Interviewer: The target is a DUF4916 domain-containing protein from Aeromicrobium, possibly a single domain of it.

Target sequence: MTSSLPDDLWATVQASVPVLCVDVVPVRGEGDGHQVGLIRRRFADTGAPVWCHLGGRVRHGETTDEALVRHVHDTLVGAELELPTDPQPHHVVQWFPPDVRTGDTYGRDPRKHAVSLCWALPLGPEVSARQGGEGSELRWFRHDLADLADDELWPGTRHLVAATLHGAGLPGRGA

Starting minibinder: DDDLRAEVTARPNYEDRDGQLYVYATVRIRDADGKTLKRYGFAEELDPDDPDDGRTTRERILARARAALRRHR

Predicted complex (target, then binder):
Amino acid sequence: MTSSLPDDLWATVQASVPVLCVDVVPVRGEGDGHQVGLIRRRFADTGAPVWCHLGGRVRHGETTDEALVRHVHDTLVGAELELPTDPQPHHVVQWFPPDVRTGDTYGRDPRKHAVSLCWALPLGPEVSARQGGEGSELRWFRHDLADLADDELWPGTRHLVAATLHGAGLPGRGA
Amino acid sequence: DDDLRAEVTARPNYEDRDGQLYVYATVRIRDADGKTLKRYGFAEELDPDDPDDGRTTRERILARARAALRRHR
Repeated sequence: MTSSLPDDLWATVQASVPVLCVDVVPVRGEGDGHQVGLIRRRFADTGAPVWCHLGGRVRHGETTDEALVRHVHDTLVGAELELPTDPQPHHVVQWFPPDVRTGDTYGRDPRKHAVSLCWALPLGPEVSARQGGEGSELRWFRHDLADLADDELWPGTRHLVAATLHGAGLPGRGA
Repeated sequence: DDDLRAEVTARPNYEDRDGQLYVYATVRIRDADGKTLKRYGFAEELDPDDPDDGRTTRERILARARAALRRHR
């Protein structure tokens, strides 16, 4: 059995070591018209509404497949998660607090240094956000995210989506 | 063709932040030679205090495995 740490202990761990995460870019459709799914969240520093990929930490004793299952299940309803046939991720993203490190290829997380293993995965036709989950809504966007301003996205999500689609061999925003 | 098989593995429970228990489940679709063609992952709710719910959880897992096999055929 795997479970979360008590909040105080988790805060200490987060501040002390890099955290392993899995991240998912939901995909649907084919060719140049394919779409990515993002969830509606609030950015912790500002409270501003943002669109974000889904995912989070791998628990002690959990495989990456099990972490993918848990995060997809905890975030979404009706997902049909096809697990990757090759255990290698499509891409890797590093996340830093802004007072530690910034850069064009890094994500921003004010509370932790994390390394995430990223996959682009289809989730089936009948998927939506789980009530009370991490995001209030799941919405589908054109894969290049051209209709979203940078301040409408969690800092780092645009890069993560583009790089993960590229690593999966799918159309996306170029480098 | 019709020689596809589904193999189900159900693995240790996880607990969400509200204390609800779940079973990780993986369905592996294999061809006649034993080659894995697809893997599906899902979680099913578990109530350890209700024996009928425990049986219902197993039935839901098997139903999802059969549905996965039908989608692949």

Where do they meet?

Designer: The binder's sheet covers a target helix running through Asp65 to Asp74. Binder strand 1 makes backbone hydrogen bonds at the target's N-terminus, and strand 3 pairs with target loop residues Leu81 and Leu83. All structures and binding effects here come from computation, not experiment.

Interviewer: What do the binder substitutions Asn13 to Leu and Tyr14 to Phe do?

Designer: Predicted binding is essentially unchanged, so the starting design stays. On strand 1, Leu13 rests against target Met1. Phe14 still meets target Arg70 but, lacking a hydroxyl, loses the hydrogen bonds to target His73 and Asp74. Gain and loss may cancel.

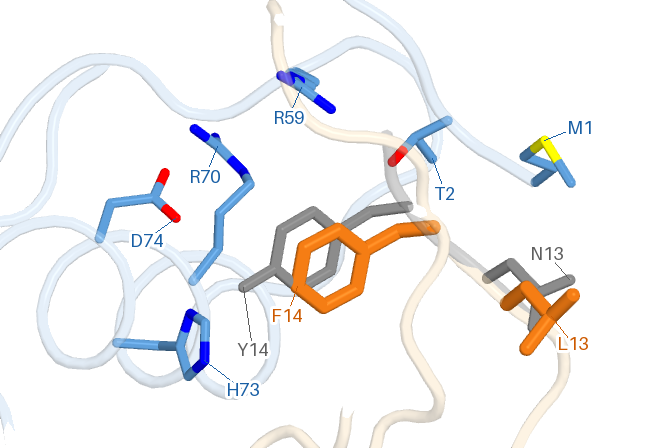
Asn13 to Leu and Tyr14 to Phe, old side chains gray and new orange, with target residues including Met1, Arg70 and His73 blue. Here and below, any dashes link polar atoms that lie close in one sampled model; the description keeps to bonds found in a majority of the models.

Interviewer: And Arg39 to Val, Ala43 to Tyr and Arg64 to Leu?

Designer: This mutant is expected to be a far weaker binder. It cannot be placed reliably on the target. Valine cannot form Arg39's salt bridge from strand 3 to target Asp65, which is one possible cause.

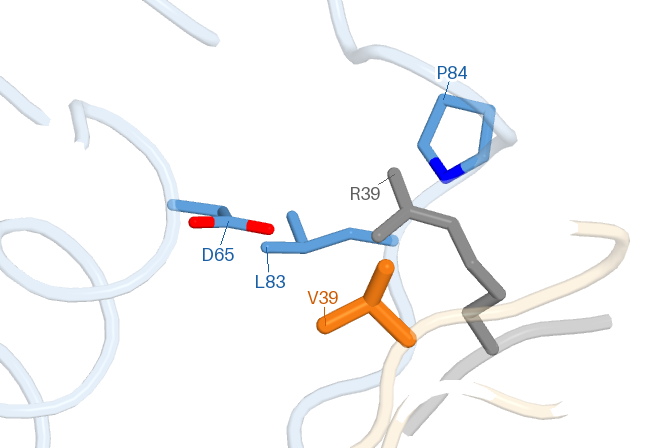
Arg39 to Val, near target Asp65, Leu83 and Pro84.

Interviewer: What about Tyr24 to Pro with Gly41 to Ala?

Designer: The pair is predicted to impair binding. On strand 2, proline gives up tyrosine's contacts with target Thr2, Glu62, Glu66 and Val69, and the binder shifts. That probably outweighs Ala41's new packing against target Val69 and Leu83.

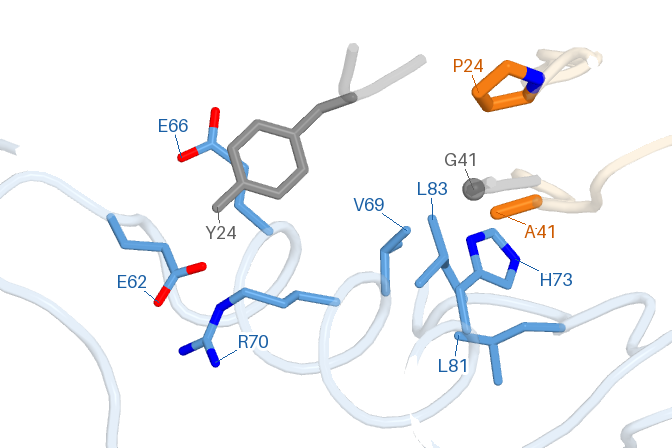
Tyr24 to Pro and Gly41 to Ala, with target Glu62, Val69 and Leu83.

Interviewer: Arg39 to Val with Arg71 to Leu?

Designer: A much weaker binder is expected. Val39 keeps the backbone bond to target Leu83 but loses target Asp65 and Pro84, and the binder moves. Arg71, on the binder's helix, only grazes target Glu80, so position 39 is the likelier cause.

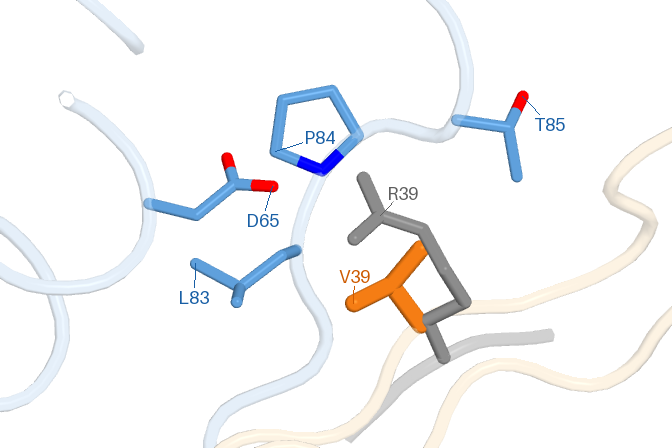
Arg39 to Val, beside target Asp65, Leu83 and Thr85.

Interviewer: How about Asn13 to Met, Tyr14 to Ser and Arg64 to Tyr?

Designer: They are predicted to impair binding. Tyr64 gains a hydrogen bond to the backbone of target Leu81, but neither Met13 nor Ser14 holds a contact. Serine is probably too small to replace a ring against target Arg70.

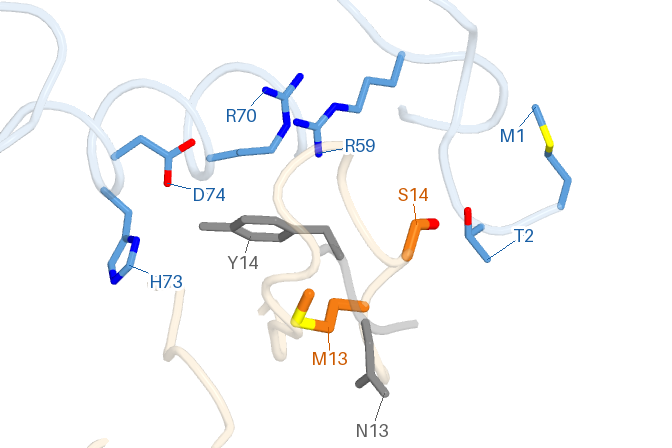
Asn13 to Met and Tyr14 to Ser, with target Met1, Arg70 and His73.

Interviewer: Tyr14 to Glu and Gly41 to Ile?

Designer: These are predicted to impair binding severely. No dependable complex emerges, so explanations are tentative: glutamate may repel target Asp74, and branched isoleucine may crowd the backbone pairing with target Leu81.

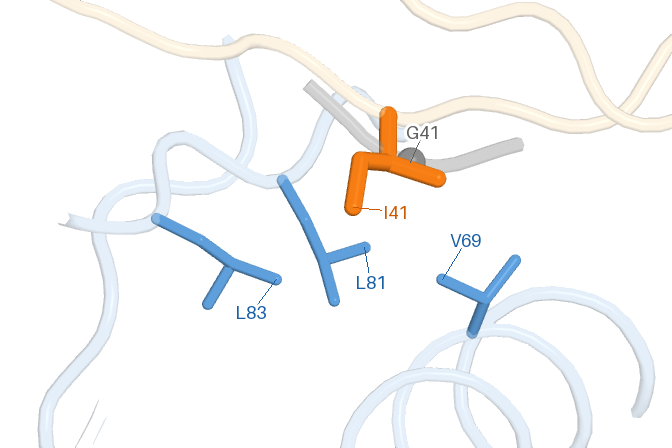
Gly41 to Ile, near target Val69, Leu81 and Leu83.

Interviewer: What happens with Asn13 to Tyr, Leu21 to Met and Tyr24 to Leu?

Designer: Predicted binding stays about level, and none is kept. Met21 loses target Met1, and Leu24 retains only target Glu66. Tyr13 may compensate by hydrogen bonding to target Arg59, Glu62 and Arg70.

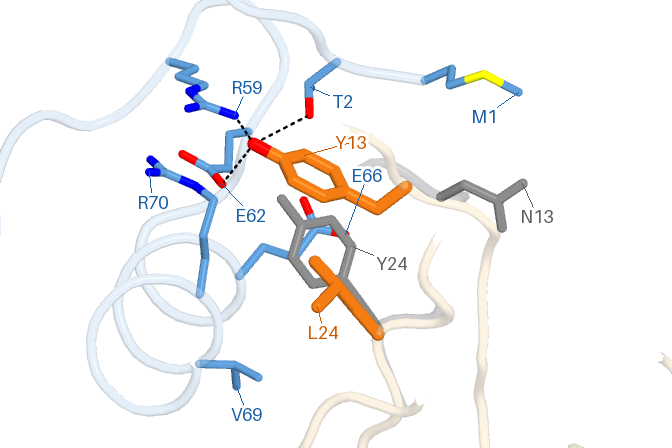
Asn13 to Tyr and Tyr24 to Leu, with target Arg59, Glu62, Glu66 and Arg70.

Interviewer: Arg11 to Thr and Phe42 to Tyr?

Designer: This is expected to be a weaker binder. Tyr42's hydroxyl reaches target Glu80, but Thr11 loses a faint contact with target Glu66. Strand 1 also drops its hydrogen bonds to target Arg59, His73 and Asp74, perhaps the greater cost.

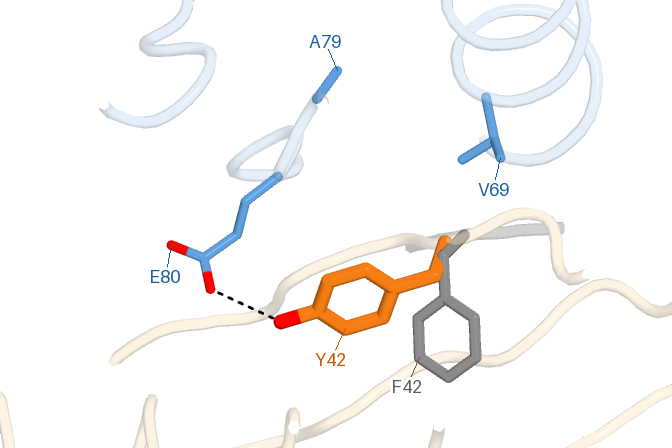
Phe42 to Tyr, beside target Val69, Ala79 and Glu80.

Interviewer: And Asn13 to Leu with Thr26 to Val?

Designer: Together they are predicted to improve binding, making this the best design so far. Leu13 bonds backbone to backbone with target Thr2 and lies against target Glu66. On strand 2, Val26 replaces a hydroxyl with a methyl and meets target Leu83, plausibly a better hydrophobic match. Neither can be credited alone.

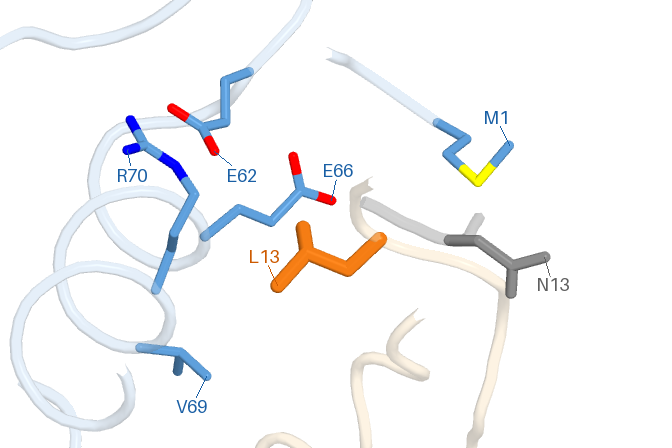
Asn13 to Leu, with target Met1, Glu62 and Glu66.

Interviewer: On that design, Arg11 to Asn, Tyr22 to Asn and Arg39 to Phe?

Designer: The mutant is expected to bind far more weakly. Its placement is uncertain, but it removes the charges that pair with target Glu66 and Asp65, and the ring against target His73. Any of these could matter.

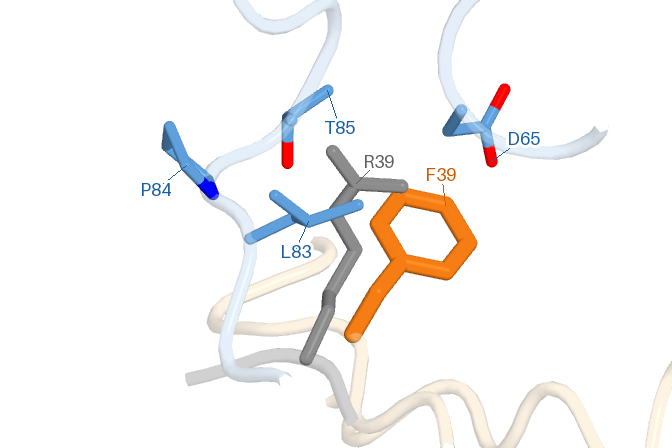
Arg39 to Phe, near target Asp65, Leu83 and Pro84.

Interviewer: Pro12 to Asn, Gly41 to Ala and Ala68 to Ile?

Designer: This set is predicted to improve binding, and all three carry forward. Asn12 hydrogen bonds to target Glu66. Ala41 keeps the backbone bond to target Leu81 and sets its methyl against target Leu83, while the longer Ile68 reaches from the helix to target Glu80. The gain may be shared.

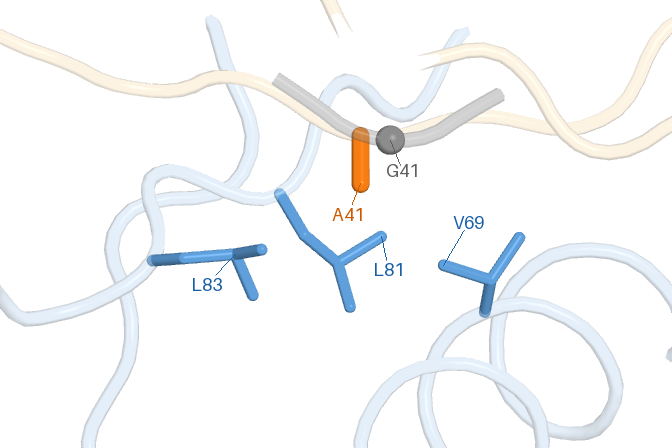
Gly41 to Ala, beside target Val69, Leu81 and Leu83.

Interviewer: What of Thr36 to Val, Gly54 to Glu and Thr57 to Val?

Designer: Against the best design so far, they are predicted to impair binding. These loop and helix positions have no lasting target contact before or after. Binder Asn12 and Leu13 lose contacts, but the reason is unclear.

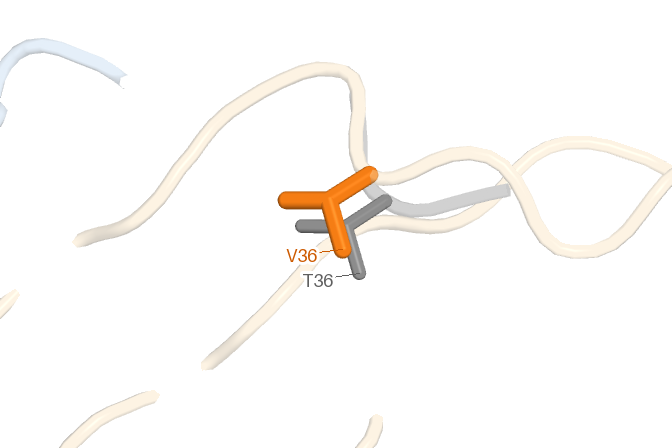
Thr36 to Val, with no target residue near enough to draw.

Interviewer: Val23 to Thr and Tyr24 to Pro?

Designer: That is expected to be a far weaker binder. Position 23 stays off the target, while Pro24 loses target Glu62, Glu66 and Val69, and the binder repositions. Proline lacks a backbone NH and may also distort strand 2.

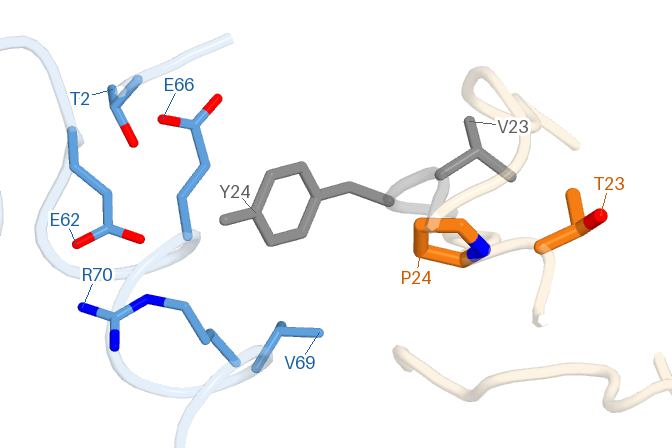
Val23 to Thr and Tyr24 to Pro, with target Glu62, Glu66 and Val69.

Interviewer: Lys38 to Ala with Tyr40 to Phe?

Designer: Weaker binding is predicted. Phe40 still lies against target Glu82, but Ala38 loses both packing and a salt bridge there, so the missing lysine seems the likelier cause. Strand 1 also unpairs from target Thr2.

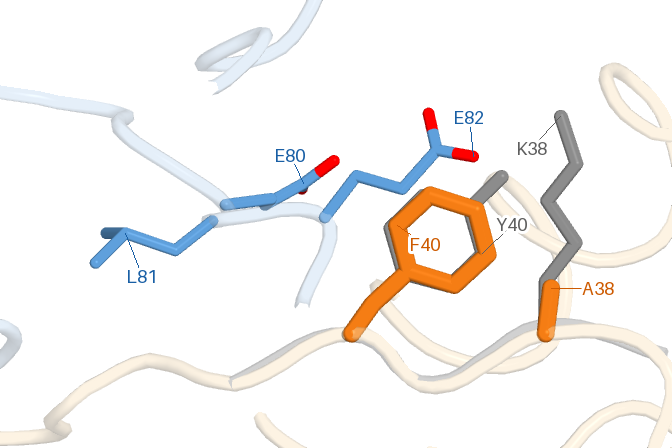
Lys38 to Ala and Tyr40 to Phe, near target Glu80, Leu81 and Glu82.

Interviewer: How do Arg39 to Lys and Tyr40 to Arg fare?

Designer: They are predicted to impair binding. Lys39 keeps the salt bridge to target Asp65, and Arg40 adds one to target Glu82. However, lysine misses the backbone of target Pro84, and binder Arg64 stops packing against target Glu80. Charge alone may not replace arginine's broader hydrogen bonding at position 39.

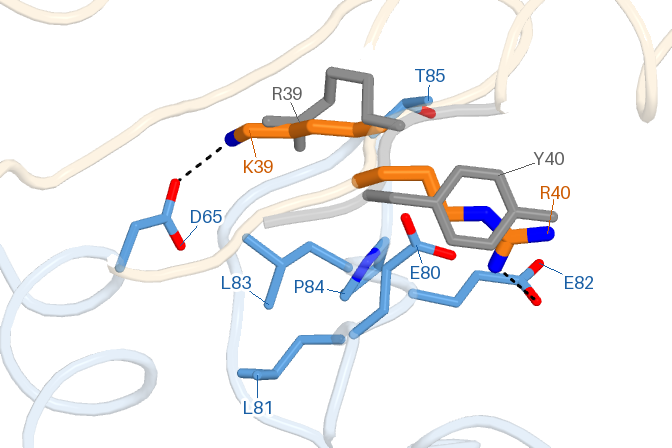
Arg39 to Lys and Tyr40 to Arg, with target Asp65, Glu82 and Pro84.

Interviewer: Leu13 to Pro, Ala41 to Gly and Ile68 to Ala?

Designer: This mutant is expected to be a weaker binder. The backbone bonds at positions 13 and 41 survive, but the three side chains lose target Met1, Leu83 and Glu80 respectively. That suggests packing adds something beyond backbone pairing.

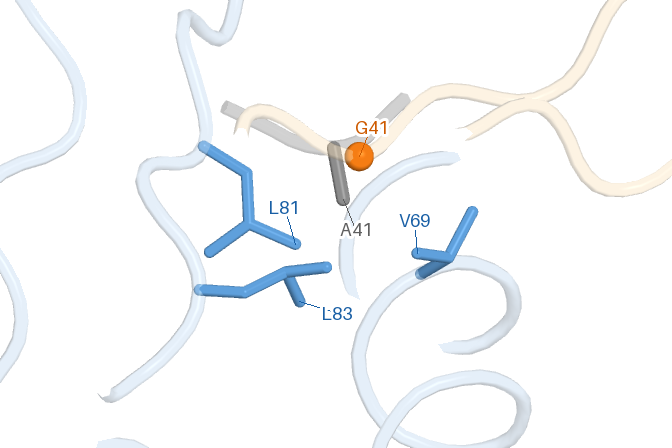
Ala41 to Gly, beside target Val69, Leu81 and Leu83.

Interviewer: Glu15 to Leu and Ile68 to Asn?

Designer: They are predicted to impair binding greatly. Asn68 still touches target Glu80, but Leu15 loses the backbone bonds to target Thr2 and Arg59, and Leu13 also releases that threonine. Since these are backbone contacts, the side chain probably acts indirectly, through how strand 1 sits.

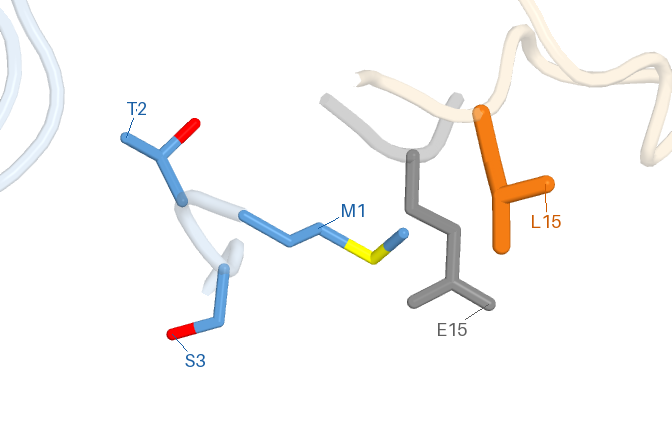
Glu15 to Leu, near target Met1, Thr2 and Ser3.

Interviewer: And Tyr24 to Asn with Tyr40 to Phe?

Designer: A much weaker binder is expected. Phe40 keeps its contact with target Glu82, whereas Asn24 leaves target Glu62, Glu66 and Val69 and merely brushes target His73. A short polar side chain seems unable to cover this helix face.

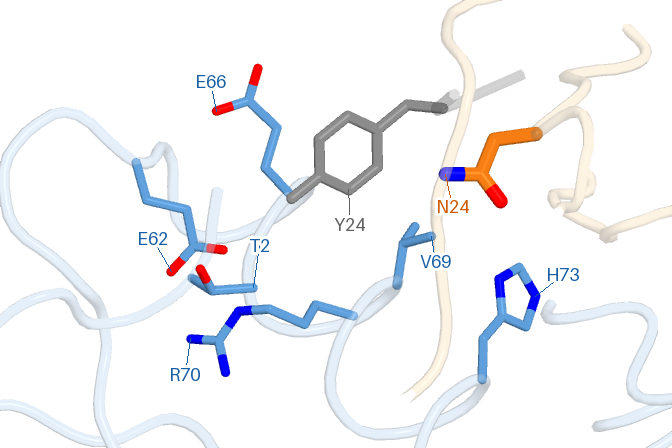
Tyr24 to Asn, with target Glu62, Glu66, Val69 and His73.

Interviewer: Which design is best overall?

Designer: The one combining Pro12 to Asn, Asn13 to Leu, Thr26 to Val, Gly41 to Ala and Ala68 to Ile. It is expected to be a far stronger binder than the start, and its interface is modelled with confidence.

Its sequence: DDDLRAEVTARNLYEDRDGQLYVYAVVRIRDADGKTLKRYAFAEELDPDDPDDGRTTRERILARARAILRRHR

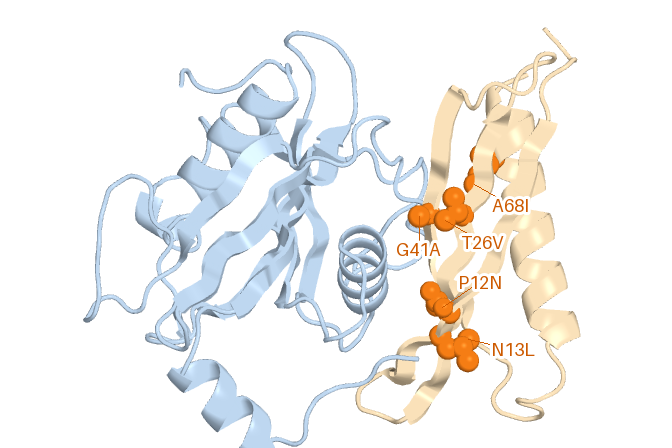
The final complex, target pale blue and binder pale orange, with side chains changed from the start as orange spheres.

Interviewer: What does this target want from a binder?

Designer: The predictions favor backbone pairing on both sides of the site: binder positions 13 and 15 with target Thr2, and 39 and 41 with target Leu83 and Leu81. Side-chain preferences are inferred, because the substitutions come in groups.

Along the target loop, they favor binder Arg39 for target Asp65 and Pro84, Lys38 for target Glu82, small hydrophobic Ala41 and Val26 near target Leu83, and Ile68 against target Glu80. Toward the target's helix and N-terminus, they favor binder Asn12, Leu13 and Glu15, with aromatic rings at 14, 22 and 24, although Leu24 is tolerated in the mutant carrying Tyr13.

They argue against proline or a short polar residue at 24, serine or glutamate at 14, bulk at 41, and replacing Glu15, Lys38 or Arg39.